User: The target is a BrnT family toxin, with this sequence: MHCVCNTLLLVHSEIYWTERSEEHIARHGVDPEEVEDVVFCRPHWFSDGRQGTTLCHGVTRAGRYLLVVLAESAVVPSAWYCATARDMTAAERRLFLKRTS

The starting nanobody is: EVQLVESGGGLVQAGGSLRLSCAASGFTFSDHSMDWYRQAPGKQRVVVASISSSGSIWYSNSVKGRFTISRDNAKNTVYLQMNSLKPEDTAVYYCAAEDQYGYDRDYYYYWGQGTQVTVSS

This is the structural model for those sequences.
């Protein structure tokens, strides 16, 4: 399918995974599929993080509430790099539910 | 003003056990993932165990089944129970706290000073 020559459709459409990024999130009991659920499926909420990162709060298909920290991939244009992912704290989850309701 | 103070290291014979403790202060302990790293002589520091703020636990293959990480949020303390110790476990062991928003390229970690574990024979 061709883009209808609309430059406003330039979005991050994938996450570029590395062995290092997969290993890091595994330390928090998170796998790449869960991160992709959160980043690409609603409900989720994006905000600015530190040093040019983007925060994504969201819910996996199985109902798990995660914080994902994303950066621009240095390898694949217009892809995210997953810097970390973890369960939300109770306070983060309460705020997330308030913001996405 | 963040402080992580490890204790419990020492000399033990192969097959023995040690319990390491790491007392934390200067931050909201319950909100941080806590790690144990080790550094053997001439080697890079490597993570061996992690426990997240939500209680998720991870072990490297080299220690899985022999080491147990735990935390007590009321005491701001993380523990490493090391059983069936081998000479290859000889290292300085470091407690570390992960920044809540850090990423794997540019981690902001808080580090303890380390405790020596020596496994003889």
């Amino acid at each position: 399918m061709h883009c209808v020559c609309n430059t406003l459709l330039l979005v991050h459409s994938e996450i570029y995974w590395t062995e290092r990024s997969e290993e890091h999130i595994a330390r928090h009991g998170v796998d790449p599929e869960e991160v992709e659920d959160v980043v690409f499926c609603r409900p989720h909420w994006f905000s600015d993080g530190r040093q040019g990162t983007t925060l994504c709060h969201g819910v996996t298909r199985a109902g798990r509430y995660l914080l994902v920290v994303l950066a621009e991939s240095a390898v694949v244009p217009s892809a995210w790099y997953c810097a970390t992912a973890r369960d939300m704290t109770a306070a983060e989850r309460r705020l997330f539910l308030k913001r996405t309701s | 003003e963040v402080q992580l103070v490890e204790s419990g290291g020492g000399l033990v014979q192969a097959g023995g056990s040690l319990r390491l403790s790491c007392a934390a202060s200067g931050f909201t302990f319950s909100d941080h993932s806590m790690d144990w790293y080790r550094q053997a002589p001439g080697k890079q520091r490597v993570v061996v165990a992690s426990i997240s703020s939500s209680g998720s636990i991870w072990y490297s293959n080299s220690v899985k089944g022999r080491f147990t990480i735990s935390r007590d949020n009321a005491k701001n303390t993380v523990y490493l129970q090391m059983n069936s110790l081998k000479p290859e476990d000889t290292a300085v062991y470091y407690c570390a706290a992960e920044d809540q928003y850090g990423y794997d390229r540019d981690y902001y970690y808080y580090w303890g000073q380390g405790t020596q574990v020596t496994v003889s024979s």

Expert: All structures and binding outcomes here are computed predictions, not laboratory measurements.

User: What do E98N and R105V do together in the binder's CDR3?

Expert: Predicted affinity falls. In the starting design, E98 forms a salt bridge with target R27 and a hydrogen bond to H28, while binder R105 only grazes target E72 and A74. The variant cannot be placed reliably on the target. Asparagine lacks the charge for a salt bridge, which is a plausible cause, though the two swaps are not separated. The starting design remains the baseline.

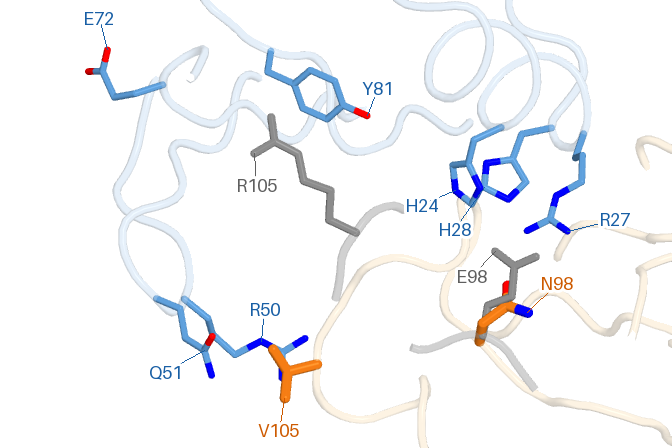
E98N and R105V are overlaid on the earlier pose near target R27, H28 and E72, with old side chains gray, new ones orange and target residues blue. Dashes in these pictures mark polar contacts in a single prediction; the discussion ignores those that don't recur across predictions.

User: What about S50D in CDR2?

Expert: It underperforms in silico and is dropped. Binder S50 lies at the edge of target R27, so an aspartate might seem a natural partner, yet no dependable binding arrangement emerges. A nearby opposite charge may not be enough when a carboxylate lacks the room or geometry to pair with it.

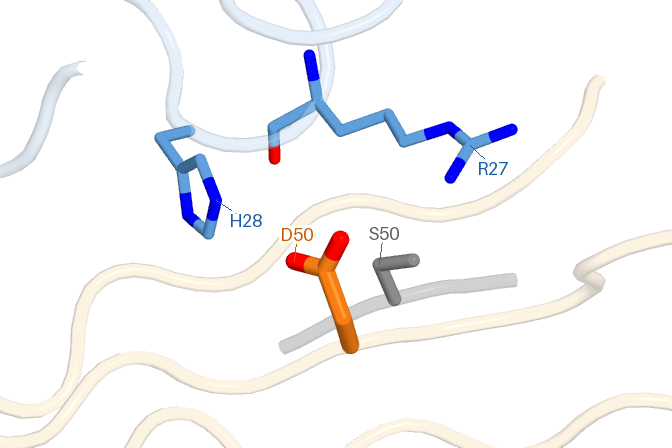
S50D is shown beside target R27 and H28.

User: And Y103P in CDR3?

Expert: Predicted affinity decreases, so the baseline stays. Y103 rests against target T53 and A83, and the proline variant has no well-defined placement. Proline removes the aromatic ring and restricts the backbone, which may keep the loop from taking the shape it needs.

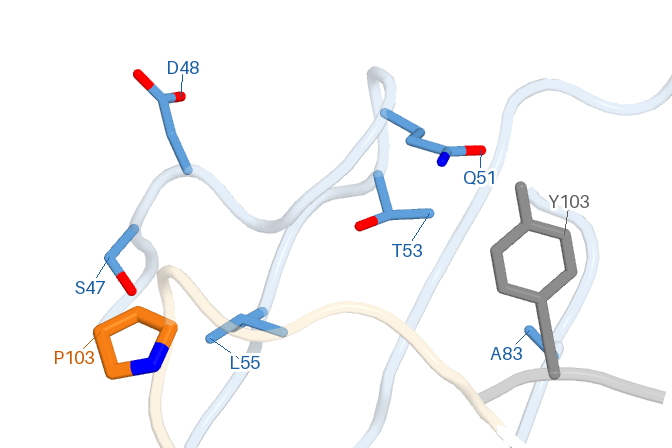
Y103P is overlaid on the earlier pose near target T53 and A83.

User: How does Y103G fare together with D104W?

Expert: This pair outperforms the baseline in silico, and both swaps are carried forward. G103 gives up the tyrosine's packing and only brushes target A83. Next door, D104 lies against target R20 and Y81 and hydrogen-bonds to Y81, whereas W104 covers target A71, Y81 and A83. The indole may take over the nonpolar surface while glycine gives the loop room to turn, but neither swap can be credited alone.

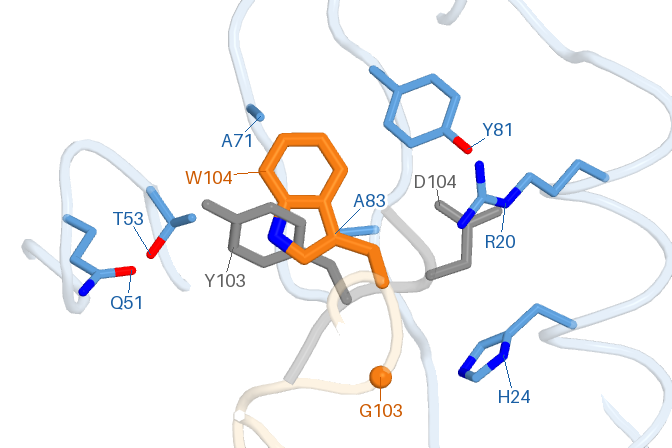
Y103G and D104W are shown with target R20, T53, A71, Y81 and A83.

User: What happens with D31S in CDR1 and Y101F in CDR3?

Expert: Predicted affinity falls sharply, and neither is kept. In the baseline, D31 touches target T89, and Y101 sits on the target's strand residues L55 and L67. The variant's contacts are too uncertain to read. Phenylalanine should still suit those leucines, so the old packing does not explain a loss this large.

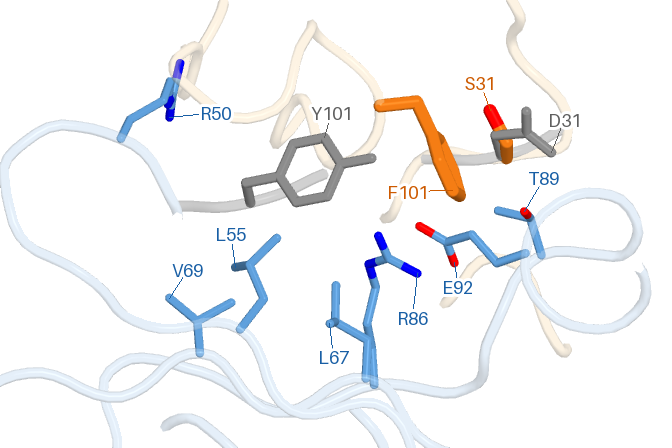
D31S and Y101F are overlaid on the earlier pose near target L55, L67 and T89.

User: And D31E with Y101L, at the same positions?

Expert: That variant underperforms by a wide margin in silico, with no credible complex, and is set aside. Glutamate preserves the charge near target T89, and leucine remains hydrophobic for target L55 and L67. Both pairs remove Y101, hinting that its ring and hydroxyl matter together, but both also change D31.

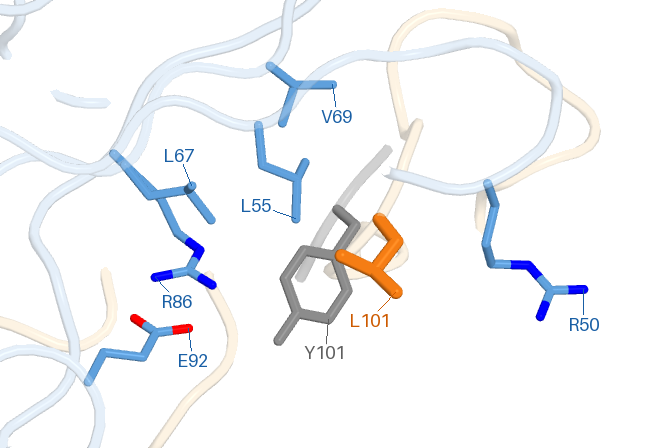
Y101L is shown among target L55, L67, V69 and E92.

User: What does G102S do by itself in CDR3?

Expert: Predicted affinity decreases steeply, so glycine stays. G102 makes only glancing contact with target R50 and T84, yet with serine the binder has no reliable position. Glycine fits tight spaces and allows backbone angles that other residues disfavor, and either property could matter here.

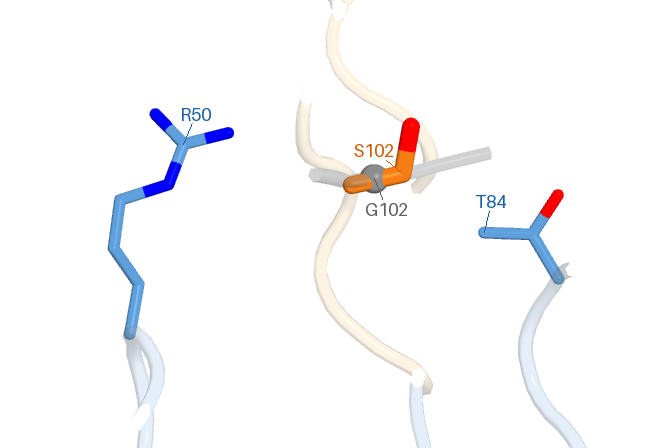
G102S is shown near target R50 and T84.

User: How about G103H with Y108F, both in CDR3?

Expert: The pair strongly underperforms in silico and is discarded. Baseline G103 skims target A83, while Y108 lies against target Q51 and hydrogen-bonds to it. The new contacts are unresolved. Phenylalanine lacks the hydroxyl for a side-chain hydrogen bond, and histidine may crowd the loop, so either could contribute.

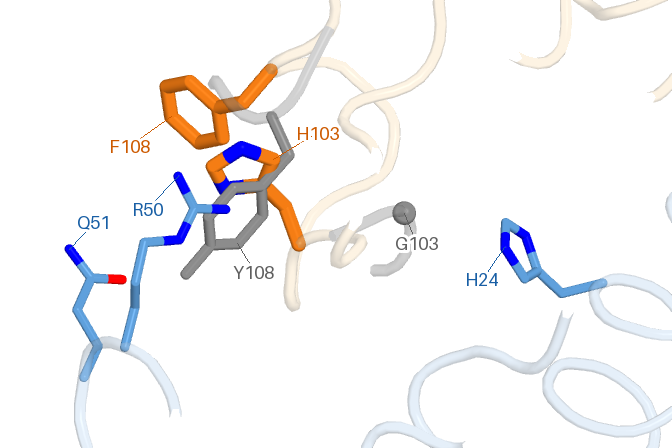
G103H and Y108F are overlaid on the earlier pose near target H24, R50 and Q51.

User: What about W58N in CDR2 with W104L?

Expert: There is a large fall in predicted affinity, and the baseline holds. W58 leans on target R27, and W104 covers target A71, Y81 and A83. The variant yields no trustworthy arrangement. Both replacements offer less surface, and asparagine cannot supply the broad aromatic face that suits an arginine.

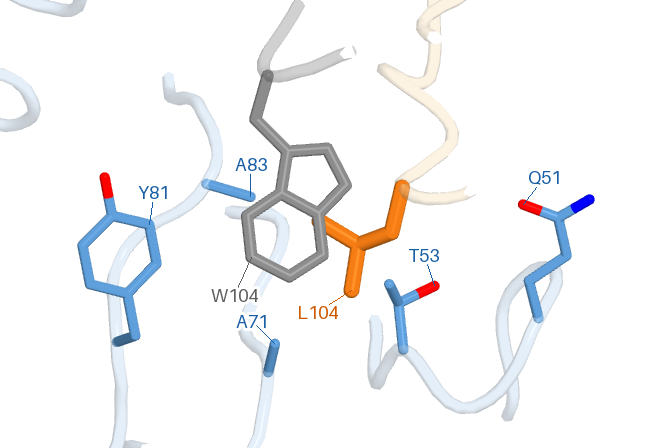
W104L is overlaid on the earlier pose beside target A71, Y81 and A83.

User: And if W104L comes with G102L?

Expert: Predicted affinity again falls steeply, leaving the baseline unchanged and the variant's placement uncertain. One leucine shrinks the side chain facing target Y81, and the other adds bulk near target R50 and T84. Since even serine is poorly tolerated at binder position 102, losing that glycine could be sufficient.

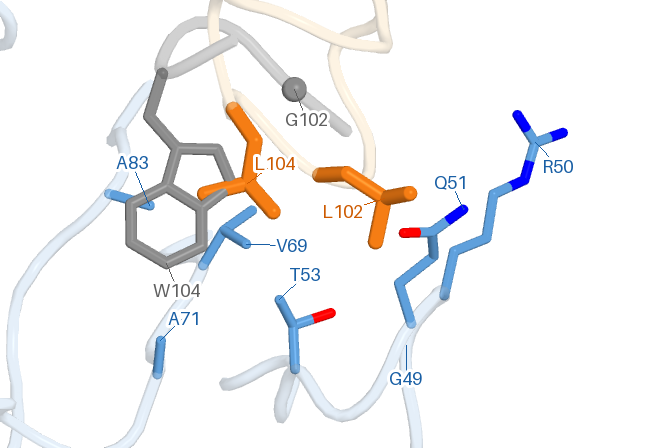
G102L and W104L are shown with target R50, V69, A71 and A83.

User: What does Y108W do alone?

Expert: Predicted affinity rises, and W108 joins the baseline. The tyrosine's hydrogen bond and packing with target Q51 give way to tryptophan packing against R50, on a target strand. A broad, electron-rich indole suits arginine's flat, positively charged group, which probably more than repays the lost bond.

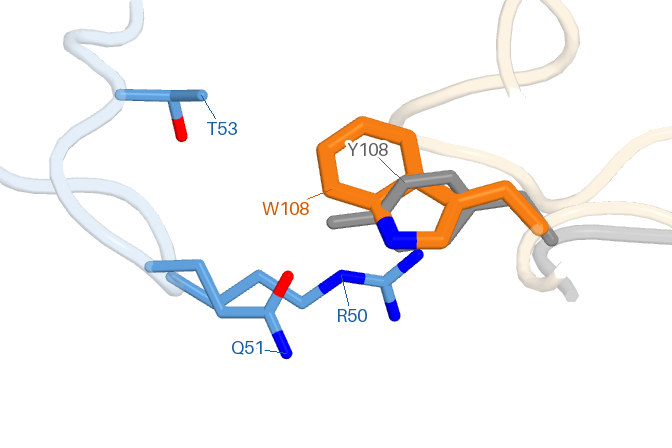
Y108W is shown beside target R50, Q51 and T53.

User: How about S56Y in CDR2 together with W104D?

Expert: Predicted affinity increases, making this the new baseline. S56 only skirts target R27, H28, G29 and R64, whereas Y56 settles against R27, H28 and G29, where a target helix runs into a loop.

At binder position 104, tryptophan contacts target Y81 and A83 and has a backbone hydrogen bond with R20. The restored aspartate keeps that bond, adds a salt bridge to R20, and nestles against target R20, H24 and Y81. It also hydrogen-bonds to Y81 and pairs backbone to backbone with A83.

Elsewhere, binder Y101 gains contact with target E92, binder Y107 loses a hydrogen bond to target Q51, and binder R105 approaches the like-charged target R20. The added packing and polar bonds seem to outweigh those costs, though each swap's share is unknown.

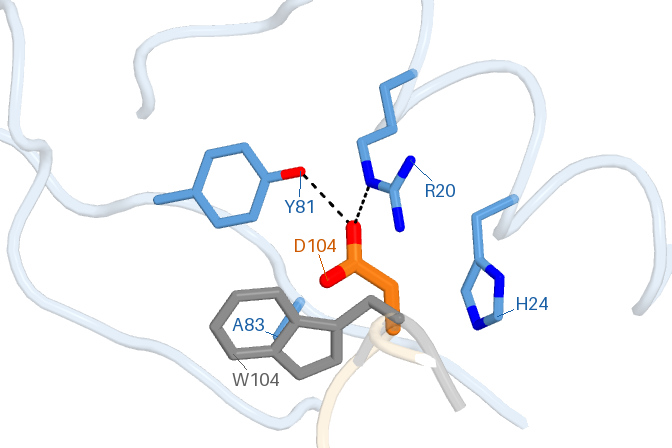
W104D is shown with target R20, H24, Y81 and A83.

User: What happens with Y56R and W108G?

Expert: The variant underperforms heavily in silico and is not kept. Baseline Y56 covers target R27 through G29, and W108 now touches both target R50 and Q51. No clear binding mode survives the swaps. Arginine may be repelled by target R27, while glycine removes the entire side chain lying on R50.

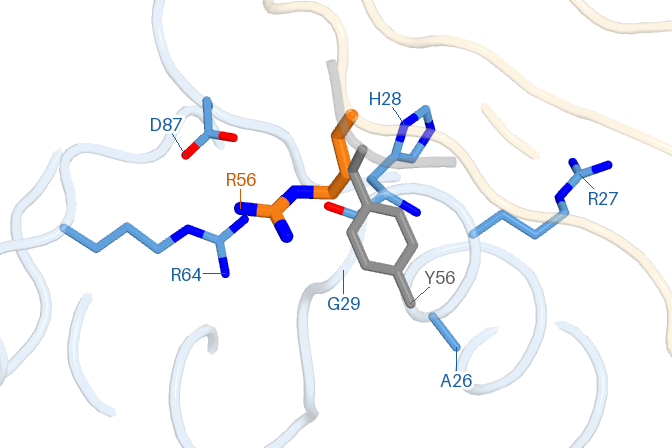
Y56R is shown near target R27, H28, G29 and R64.

User: And Y56I with Q100I in CDR3?

Expert: Predicted affinity decreases greatly, so both are rejected. I56 retains contact with target H28 and G29 but loses R27. Q100's backbone hydrogen bond with target R86 is replaced by one between I100 and target R50, and the isoleucine meets target L67 and V69.

The binder shifts, losing the D99 salt bridge to target R50, Y101's packing with target L55 and S54's with target D87. It gains an E98 hydrogen bond to target T84 and W108 contacts with target V69 and A83, which apparently do not compensate.

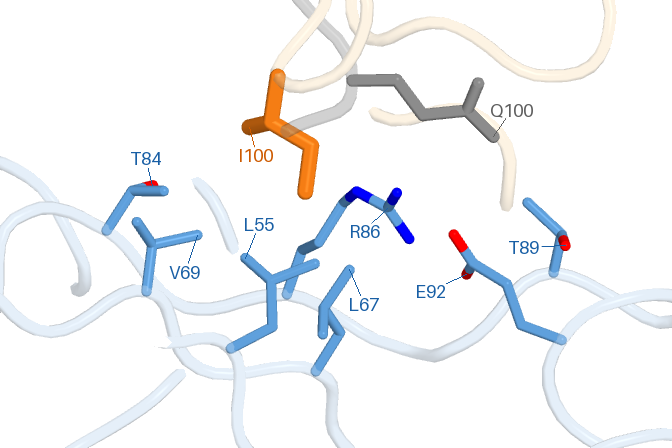
Q100I is shown among target L67, V69, T84 and R86.

User: What does D31F do alone?

Expert: Predicted affinity is essentially unchanged, and the baseline keeps D31. Phenylalanine rests against target T89 just as aspartate does. Tolerance of such different chemistry suggests that the earlier paired losses owe more to changing Y101 than D31.

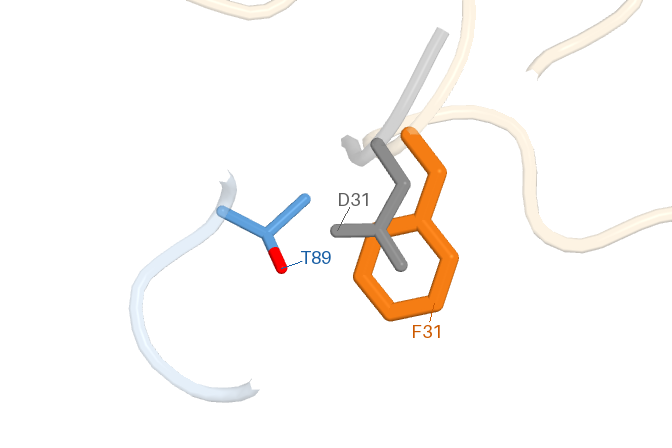
D31F is shown beside target T89.

User: How do D99E and G102I fare in CDR3?

Expert: They underperform severely in silico and are dropped. D99 forms a salt bridge with target R50, and G102 lightly contacts target R50, V69 and T84. The variant's interface is indeterminate. Glutamate's extra length could misalign the bridge, and isoleucine displaces a glycine already seen to be sensitive.

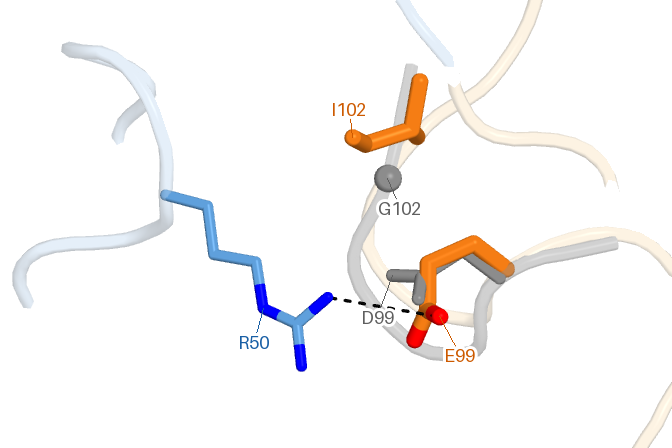
D99E and G102I are shown with target R50.

User: What about D31S with E98D?

Expert: Predicted affinity falls a long way, with no convincing fit to the target, so the baseline stands. D31 touches target T89, and E98 hydrogen-bonds to target H28. Aspartate keeps the charge but may not reach the histidine. Given the tolerance of D31F, E98D is the likelier cause, though it is not isolated.

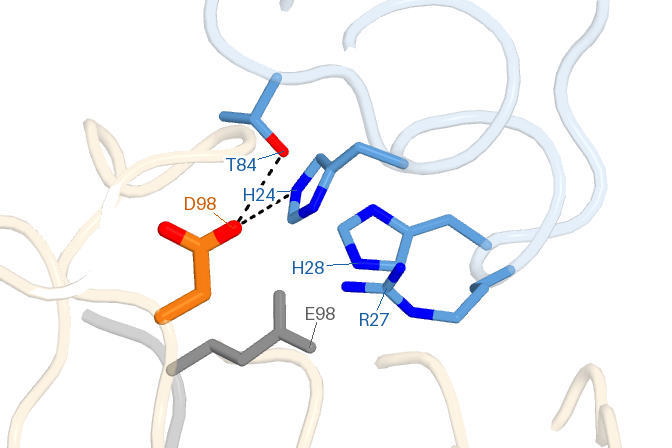
E98D is shown near target H24, R27, H28 and T84.

User: And Q100T with R105W?

Expert: A large decrease in predicted affinity rules this pair out. T100 touches target T84 and hydrogen-bonds to R86, in place of Q100's backbone bond. W105 lies on target T53 and removes the like-charge pairing with target R20. However, the binder shifts: D104 loses its salt bridge and backbone hydrogen bond with R20, and Y101 leaves target L67. Those losses may cost more than relieving the repulsion saves.

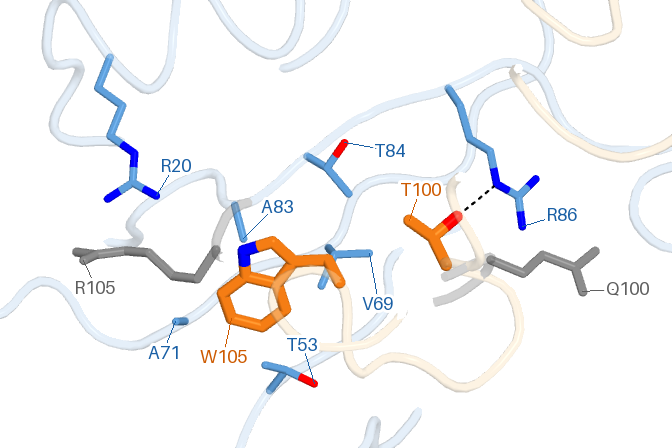
Q100T and R105W are shown with target R20, T53, T84 and R86.

User: What do D35Y in CDR1 and Y107T in CDR3 do?

Expert: This variant greatly underperforms the baseline in silico. D35 scarcely reaches target R27, while Y35 hydrogen-bonds to target H28. Y107 grazes target Q51, and T107 has no consistent contact. New hydrogen bonds link binder E98 to target H24 and T84, and binder W108 to Q51. Binder R105 also stops crowding target R20. Against that, binder Y109 loses its hydrogen bond to R27, and Y101 its packing with target E92. These mixed changes do not clearly explain the size of the loss.

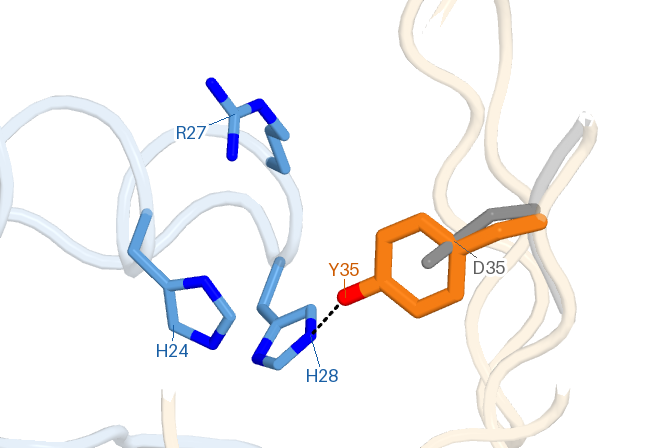
D35Y is shown beside target H24, R27 and H28.

User: Which design is best overall?

Expert: It is the baseline carrying S56Y, Y103G and Y108W, with position 104 back at its original aspartate. Its predicted affinity is far above the starting design's, and its interface is modelled with confidence. Positions count sequentially along the chain, without an antibody numbering scheme.

Its sequence is: EVQLVESGGGLVQAGGSLRLSCAASGFTFSDHSMDWYRQAPGKQRVVVASISSSGYIWYSNSVKGRFTISRDNAKNTVYLQMNSLKPEDTAVYYCAAEDQYGGDRDYWYYWGQGTQVTVSS

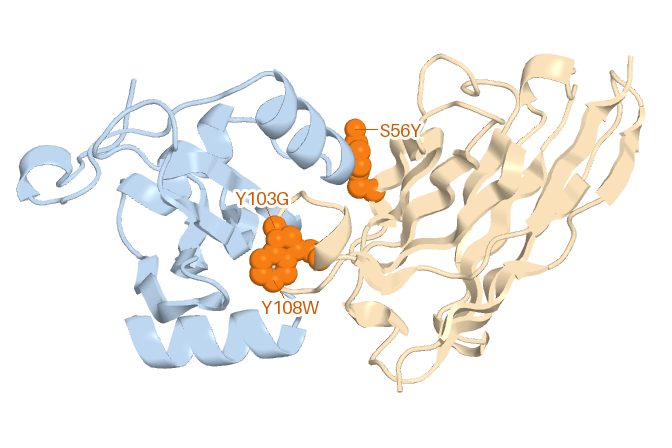
The whole final complex shows the target in pale blue and the binder in pale orange, with side chains that differ from the start as orange spheres.

User: What does this target want from a binder?

Expert: The predictions favor aromatic and acidic side chains around the target's arginines. Binder Y56, W58 and framework V47 lie against target R27, with Y109 supplying a hydrogen bond, while binder W108 covers target R50 and Q51. Binder D99 and D104 form salt bridges with target R50 and R20 respectively, and E98 reaches target H28.

They also favor tyrosine at binder position 101, where it meets target L55 and L67 and hydrogen-bonds to E92. Binder Q100 and S54 add hydrogen bonds with target R86 and D87. Glycine is preferred at binder position 102 and accompanies the best result at 103, while position 31 accepts either aspartate or phenylalanine.

The predictions disfavor a side chain at binder position 102, proline at 103 and aspartate at 50. Paired swaps argue, less directly, against shortening E98, replacing Q100 or Y101, or stripping the aromatics at 56, 58 and 108. New contacts appear to be a poor trade when they shift the binder and break its salt bridges.